The site addressed here on alanine--tRNA ligase from Pseudomonadota poses a mixed chemical problem: flexible, positively charged lysines and arginines lie beside glycine-rich strands that offer few side chains to grip. All structures and binding outcomes described here were computed, and none was measured.

Target sequence: MLRSTPEQAAAKVDALLQRGKDLEKELAAAKQALATGQSADHSDAVEEVAGIKVLATRMDGADAKTLRDAVDKFKDKLQNAVIVLGSVDDGKVRLAAGVTKNNTDKVRAGDLIKPVAEQVGGKGGGRPDFAQAGGSDATKLDEALKSVSAWVAEQLS

Starting 66-residue minibinder: SDEEYRSLENLIEDYEDYVEESKDEEAKELIEEAKELFENYDGEDFEKVEREILKILDKIFDILFT

Predicted complex (target, then binder):
């Protein structure tokens, strides 16, 4: 049985509200870390094409902001790379592509993402160093991601 | 945080470019709504403002990319 003055009850409510906000932040961080952590050890998925690292992999559950942030992190980690990340969330496909600055004259993210998006039934576009796309056919995502290395190789030949 | 603020700002800027290239009128109205919410952010409850902006950007995404 709670026997508190009005001031003590208000303080307990304030503390519970603050704990709730802290827990929500922890949950959001854990969910983002889970999505990115399931993909954090992507070194096995990196291929080399004419000396350029190509990473094309899934990060399911990631929203557009998470994919963009992850592309930036992989650009920093790999330094000399072409990156395509795809997510499936409730049947929707989201794609993000990044190309490190030293490669944007040879490979443009906005050009790369369009044929990938077409394979998943969507559209895309963007800048030479970063692009986004969507799609409605999640069943084609793995095939679309596997096509990236060959496309990059064709641009470099 | 300041990092989150800049990240959201950059995302909005990217969507502005997508919307301008598309010439889609509904997307133009949506991006202006997102920009207004961002510009009117008063320093309180960034996560709430960010969620509202991200909902708008997701609508734009659906218009432009699906």
């Amino acid at each position: 049985m709670l026997r508190s003055t009005p001031e003590q009850a208000a303080a307990k409510v304030d503390a519970l509200l603050q704990r709730g906000k802290d827990l929500e932040k922890e949950l959001a961080a854990a969910k983002q870390a889970l999505a990115t952590g399931q993909s954090a050890d992507h070194s096995d998925a990196v291929e080399e094409v004419a000396g350029i690292k190509v990473l094309a992999t899934r990060m399911d559950g990631a929203d557009a902001k998470t994919l963009r942030d992850a592309v930036d992190k992989f650009k920093d980690k790999l330094q000399n790379a072409v990156i395509v990340l795809g997510s499936v969330d409730d049947g929707k496909v989201r794609l993000a592509a990044g190309v490190t600055k030293n490669n944007t004259d040879k490979v443009r993210a906005g050009d790369l993402i369009k044929p990938v998006a077409e394979q998943v039934g969507g559209k895309g576009g963007g800048r030479p160093d970063f692009a986004q796309a969507g799609g409605s056919d999640a069943t084609k995502l793995d095939e679309a991601l596997k096509s990236v290395s060959a496309w990059v190789a064709e641009q470099l030949s | 945080s300041d990092e989150e603020y800049r990240s959201l700002e950059n995302l909005i800027e990217d969507y502005e470019d997508y919307v301008e290239e598309s010439k889609d009128e509904e997307a133009k109205e949506l991006i202006e709504e997102a920009k207004e919410l961002f510009e009117n952010y008063d320093g309180e409850d960034f996560e709430k403002v960010e969620r509202e902006i991200l909902k708008i950007l997701d609508k734009i995404f659906d218009i432009l990319f699906t």

Every swap was made in the binder, and each trial was built on and compared with the running best.

Trial 1, p.Ser7Arg/p.Asp14Glu/p.Glu50Tyr/p.Phe61Gly, changed residues that respectively hydrogen-bonded to target Asp69, paired with Arg68 and Arg127, paired with Lys65, and covered Arg94, Ala133 and Gly134. The variant ranked lower and could not be placed reliably. Losing the ring may have mattered, although no swap was isolated.

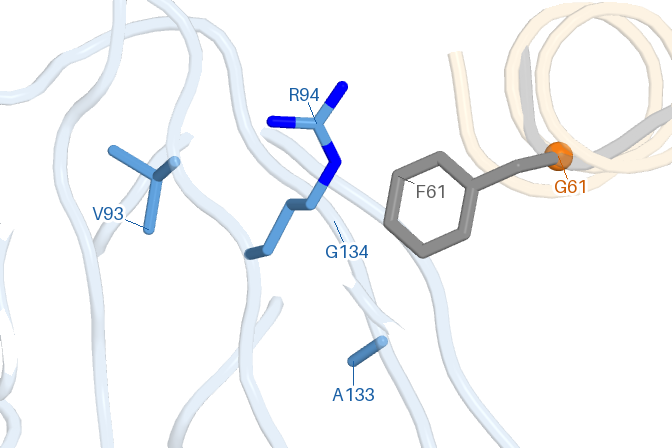
Overlay of p.Phe61Gly on the earlier pose (old residue gray, new orange), with target Arg94, Ala133 and Gly134 in blue. Here and below, any dashes link polar atoms that lie close in one sampled model; the text goes by what most predictions agree on, which may be fewer bonds.

Trial 2 made p.Tyr15Arg/p.Asp58Tyr/p.Phe61Glu. Tyr15 had grazed target Ala64 and Gln132, while Asp58 and Phe61 both engaged target Arg94. Predicted affinity fell sharply, and no dependable pose emerged. A lost salt bridge and a carboxylate replacing a packed ring were plausible causes.

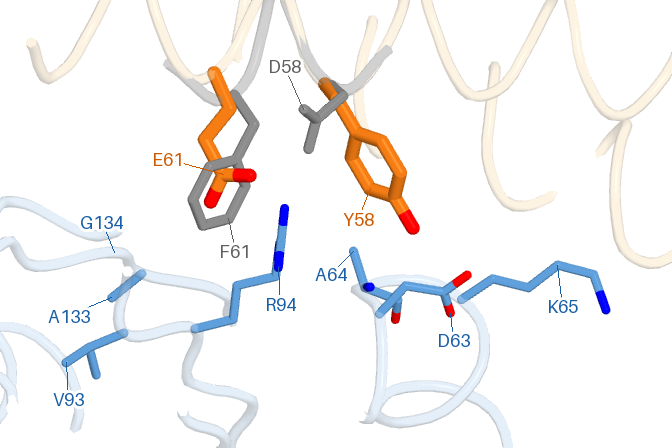
Overlay of p.Phe61Glu/p.Asp58Tyr on the earlier pose, near target Lys65, Arg94 and Ala133.

In trial 3, p.Asn40Asp/p.Glu47Asp/p.Thr66Leu, Asn40 had lacked a regular partner, Glu47 had rested against target Lys25, and Thr66 had brushed target Gly135. A large predicted gain made this the running best. Asp40 stayed unengaged, Asp47 added a salt bridge to target Lys25, and Leu66 lay against target Lys92, Gly134 and Gly135. Either the ion pair or the added nonpolar contact could have been responsible.

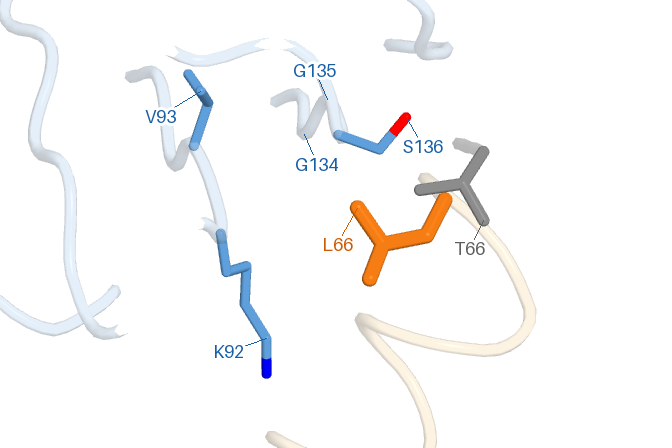
The p.Thr66Leu swap beside target Lys92, Gly134 and Gly135.

Trial 4, p.Leu54Thr, replaced a leucine lying against target Lys65. It was computed to be unfavorable. Thr54 made no lasting contact, and binder Arg51 and Asp58 lost target Lys25 and Lys92, respectively. Threonine was probably too short and polar to cover the lysine's hydrocarbon stem.

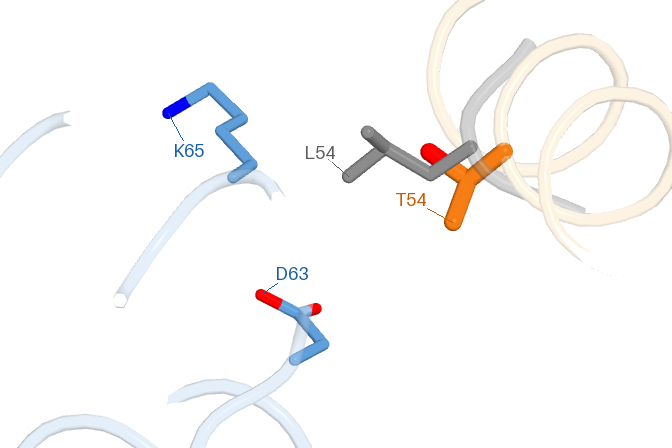
The p.Leu54Thr swap near target Asp63 and Lys65.

Trial 5, p.Tyr18Phe, altered a tyrosine that touched and hydrogen-bonded to target Gln132. Predicted affinity rose, and the swap was kept. Phe18 contacted target Gly125, Gly126, Phe130, Ala131 and Gln132. Binder Tyr15 now hydrogen-bonded to that glutamine, and binder Asp17 paired with target Arg127. Removing the hydroxyl apparently let the ring settle onto the strands.

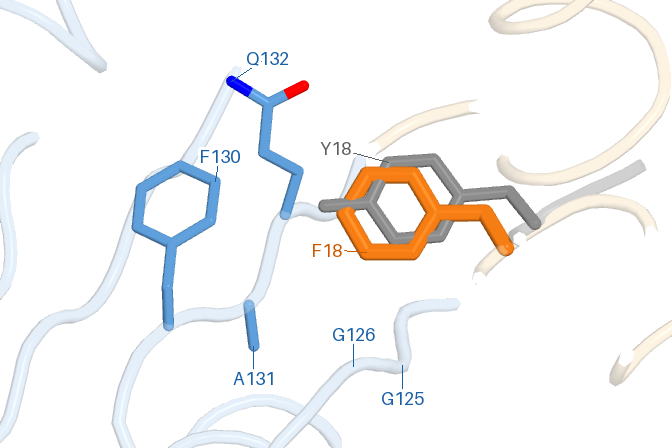
The p.Tyr18Phe swap with target Gly126, Phe130 and Gln132.

Trial 6 combined p.Leu8Arg/p.Asp47Leu/p.Phe65Met. Leu8 had grazed target Lys65, Asp47 had paired with target Lys25, and Phe65 had covered target Lys123, Gly124, Gln132 and Ala133. The design ranked far lower, with its placement uncertain, possibly because an ion pair and a flat ring disappeared together.

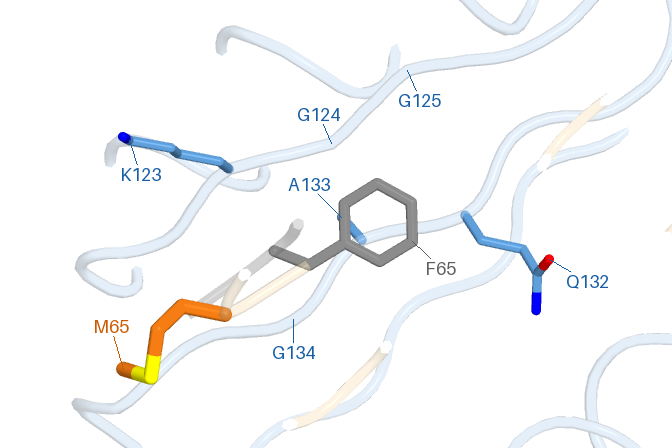
The p.Phe65Met swap near target Lys123, Gly124 and Ala133.

Trial 7 made p.Asn10Arg/p.Leu11Phe/p.Glu21Gln/p.Asp62Trp. The old residues had respectively touched target Arg68, lain against Lys65 and Arg68, brushed Gly126, and paired with Lys92. This variant ranked higher and became the running best. Phe11 additionally reached target Ala64, Gln21 hydrogen-bonded to the backbone of target Gly126, and Trp62 lay along target Lys92 and Arg94, whereas Arg10 made only glancing contact. Binder positions 50, 58 and 62 each lost a salt bridge, suggesting that the new packing and hydrogen bonding outweighed those ion pairs.

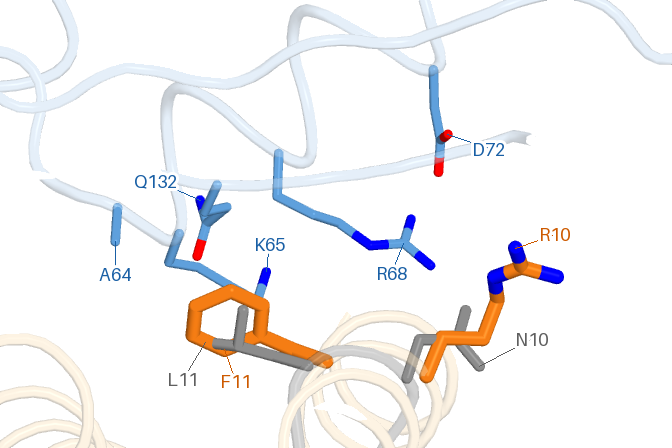
The p.Leu11Phe/p.Asn10Arg swaps with target Ala64, Lys65, Arg68 and Asp72.

Trial 8, p.Leu66Arg, changed the terminal residue resting on target Gly135 and Ser136. Predicted affinity was essentially unchanged, and leucine stayed. Arg66 only skimmed target Gly121, Gly122 and Lys123, so the leucine's packing seemed dispensable in this background.

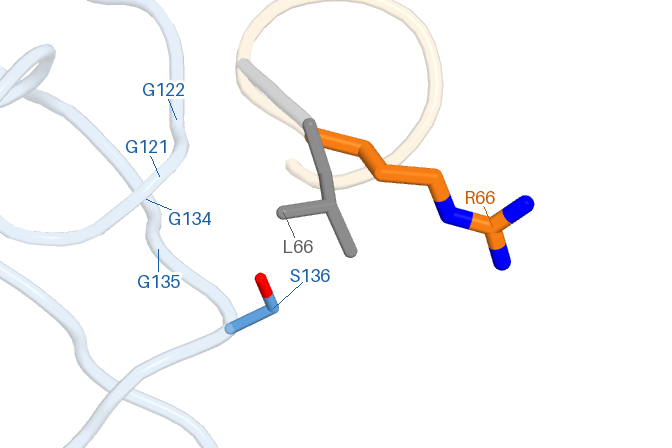
The p.Leu66Arg swap near target Gly121, Gly122, Gly135 and Ser136.

Trial 9 introduced p.Arg10Glu/p.Phe18Leu/p.Phe65Ile. Arg10 had grazed target Arg68 and Asp72, and both rings had covered the strands around target Gln132. A large predicted loss followed, without a trustworthy pose. Branched aliphatic side chains may have fitted this surface less well than flat rings, though the charge reversal could also have contributed.

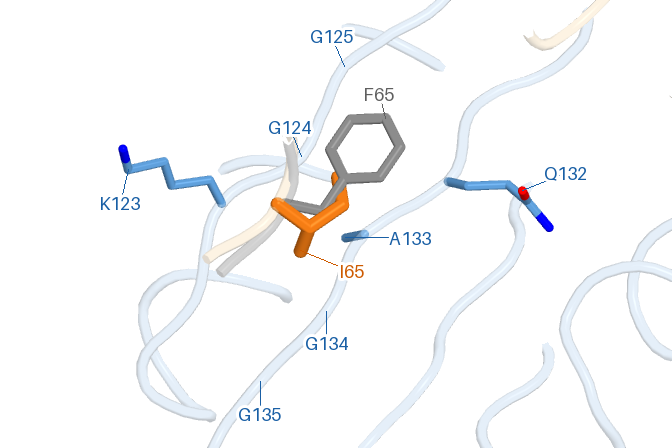
Overlay of p.Phe65Ile on the earlier pose, near target Lys123, Gly124 and Ala133.

Trial 10, p.Arg10Glu/p.Asp14Glu/p.Phe61Asn/p.Trp62Leu, replaced two neighbors of target Arg68 and two rings lying against target Arg94. It was computed to be strongly unfavorable. The pose was unresolved, and the loss of adjacent aromatic residues was one likely cause.

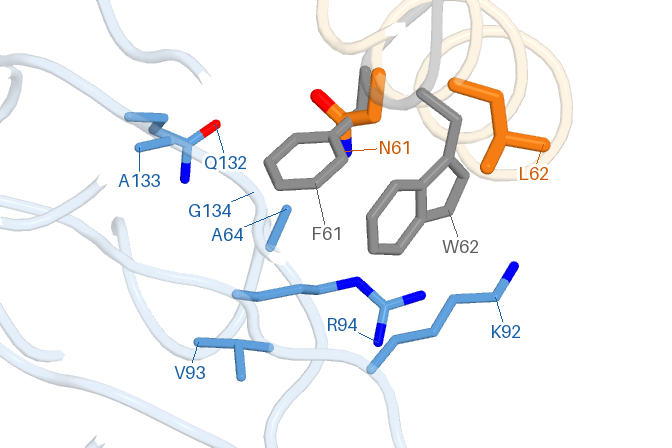
Overlay of p.Phe61Asn/p.Trp62Leu on the earlier pose, near target Lys92, Arg94 and Ala133.

Trial 11 made p.Phe11Tyr/p.Asp47Thr/p.Leu54Met/p.Leu66Arg. Phe11 and Leu54 had touched target Lys65, Asp47 had paired with target Lys25, and Leu66 had rested on target Gly135 and Ser136. Predicted affinity was far lower. Yet Tyr11 and Met54 preserved the packing, and Tyr11 added a hydrogen bond to the backbone of target Lys65. Thr47 could not form the salt bridge, which may have mattered, but the contacts did not readily explain so large a loss.

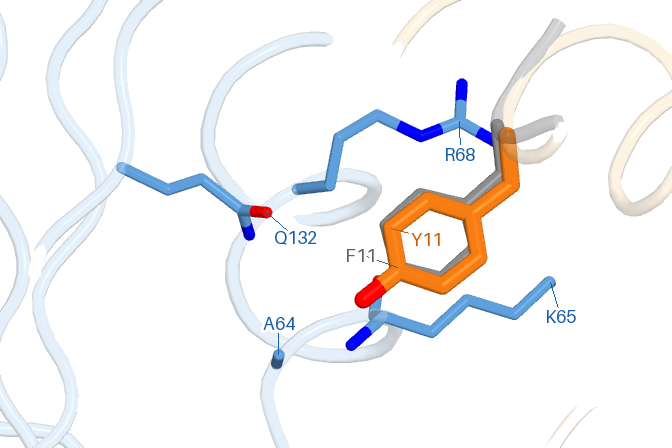
The p.Phe11Tyr swap beside target Ala64, Lys65 and Arg68.

In trial 12, p.Tyr15Lys/p.Asp17Gln/p.Leu64Ser/p.Leu66Arg, the old residues had respectively hydrogen-bonded to target Gln132, paired with Arg127, grazed Lys123, and touched Gly135 and Ser136. The variant ranked far lower and gave no reliable pose. Replacing two polar partners while adding positive charge near a basic site probably hurt.

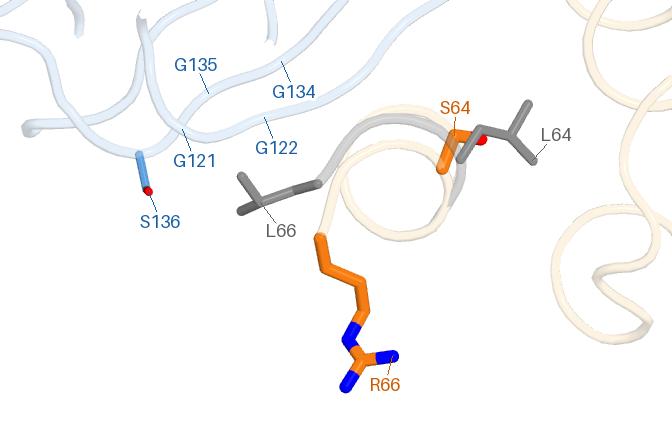
The p.Leu66Arg/p.Leu64Ser swaps near target Gly121, Gly135 and Ser136.

Trial 13 combined p.Arg10Asp/p.Asp14Phe/p.Asp47Gln/p.Phe61Asp. Arg10 had brushed target Arg68, the aspartates had paired with target Arg68, Arg127 and Lys25, and Phe61 had spanned target Ala64 and the strands. Predicted affinity fell steeply. Phe14 packed broadly, but those salt bridges vanished, Asp61 made scant contact, and binder Phe18 lost target Phe130 and Gln132. The new ring evidently could not compensate.

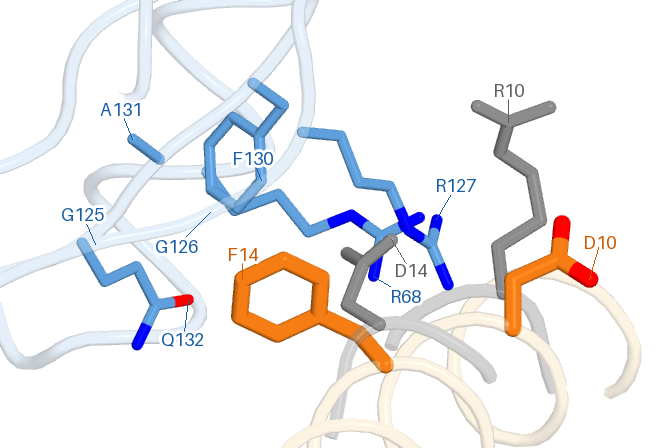
The p.Asp14Phe/p.Arg10Asp swaps with target Arg68, Arg127 and Phe130.

Trial 14, p.Leu8Phe/p.Leu54Phe/p.Asp58Glu/p.Phe61Leu, changed two leucines near target Lys65, along with an acid and a ring engaging target Arg94. The predicted loss was large, and placement became uncertain. Each swap preserved charge or hydrophobicity, which suggested that size and shape also mattered.

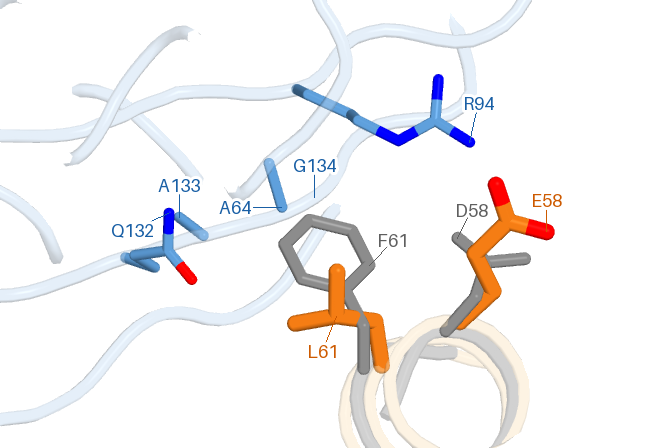
Overlay of p.Phe61Leu/p.Asp58Glu on the earlier pose, near target Ala64, Arg94 and Ala133.

Trial 15, p.Phe11Leu/p.Leu54Phe/p.Phe61Met/p.Phe65Arg, replaced two residues against target Lys65 and two against target Ala133. It ranked far lower. The binder shifted, Met61 kept only part of the ring's footprint, Leu11 and Arg65 made marginal contact, and Asp14 lost its salt bridge to target Arg68. The three original rings may together have held the helices in register.

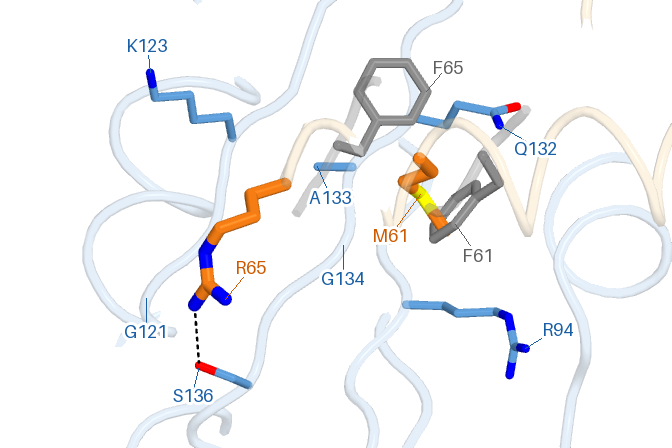
The p.Phe65Arg/p.Phe61Met swaps near target Arg94, Lys123 and Ala133.

Trial 16 made p.Asp14Trp/p.Phe18Tyr/p.Phe61Lys. Asp14 had paired with target Arg68 and Arg127, and both rings had touched target Gln132. Predicted affinity was much lower, with no credible pose. Removing an acid, restoring the hydroxyl and placing a lysine near target Arg94 could each have contributed.

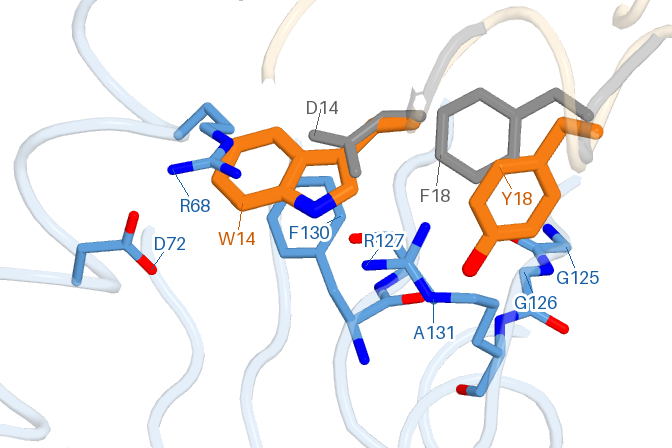
Overlay of p.Phe18Tyr/p.Asp14Trp on the earlier pose, near target Arg68, Arg127 and Phe130.

The best design overall came from trial 7 and also carried the swaps of trials 3 and 5. It ranked far higher than the start, with a confidently predicted interface.

Final sequence: SDEEYRSLERFIEDYEDFVEQSKDEEAKELIEEAKELFEDYDGEDFDKVEREILKILDKIFWILFL

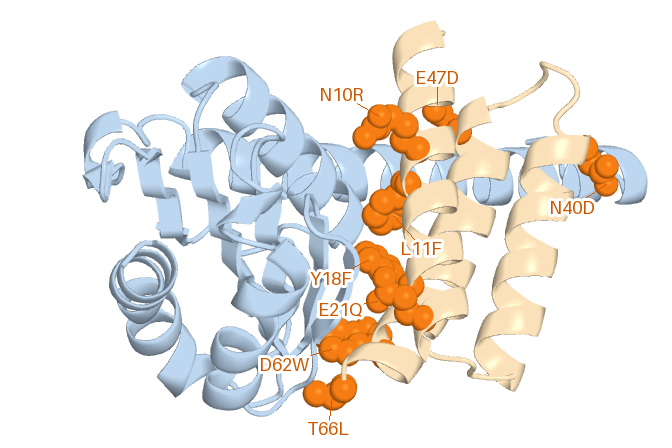
The final complex, with the target pale blue, the binder pale orange and side chains differing from the start as orange spheres.

The predictions favored aromatic side chains against the target's strands and the stems of its basic residues: binder Phe11 and Phe18 on the first helix, and Phe61, Trp62 and Phe65 on the third, where Phe65 also made backbone hydrogen bonds to target Lys123 and Gly134. Around these, binder aspartates 14, 17, 47 and 58 met target Arg68, Arg127, Lys25 and Arg94, while binder Ser7, Tyr15 and Gln21 supplied hydrogen bonds. Single swaps supported phenylalanine over tyrosine at position 18 and leucine over threonine at 54, and showed that 66 tolerated arginine. The other preferences rested on contacts and combined swaps. Within that limit, the predictions disfavored replacing binder Phe61 or Phe65, even with other hydrophobic residues, altering Asp14, or removing the charge at position 47.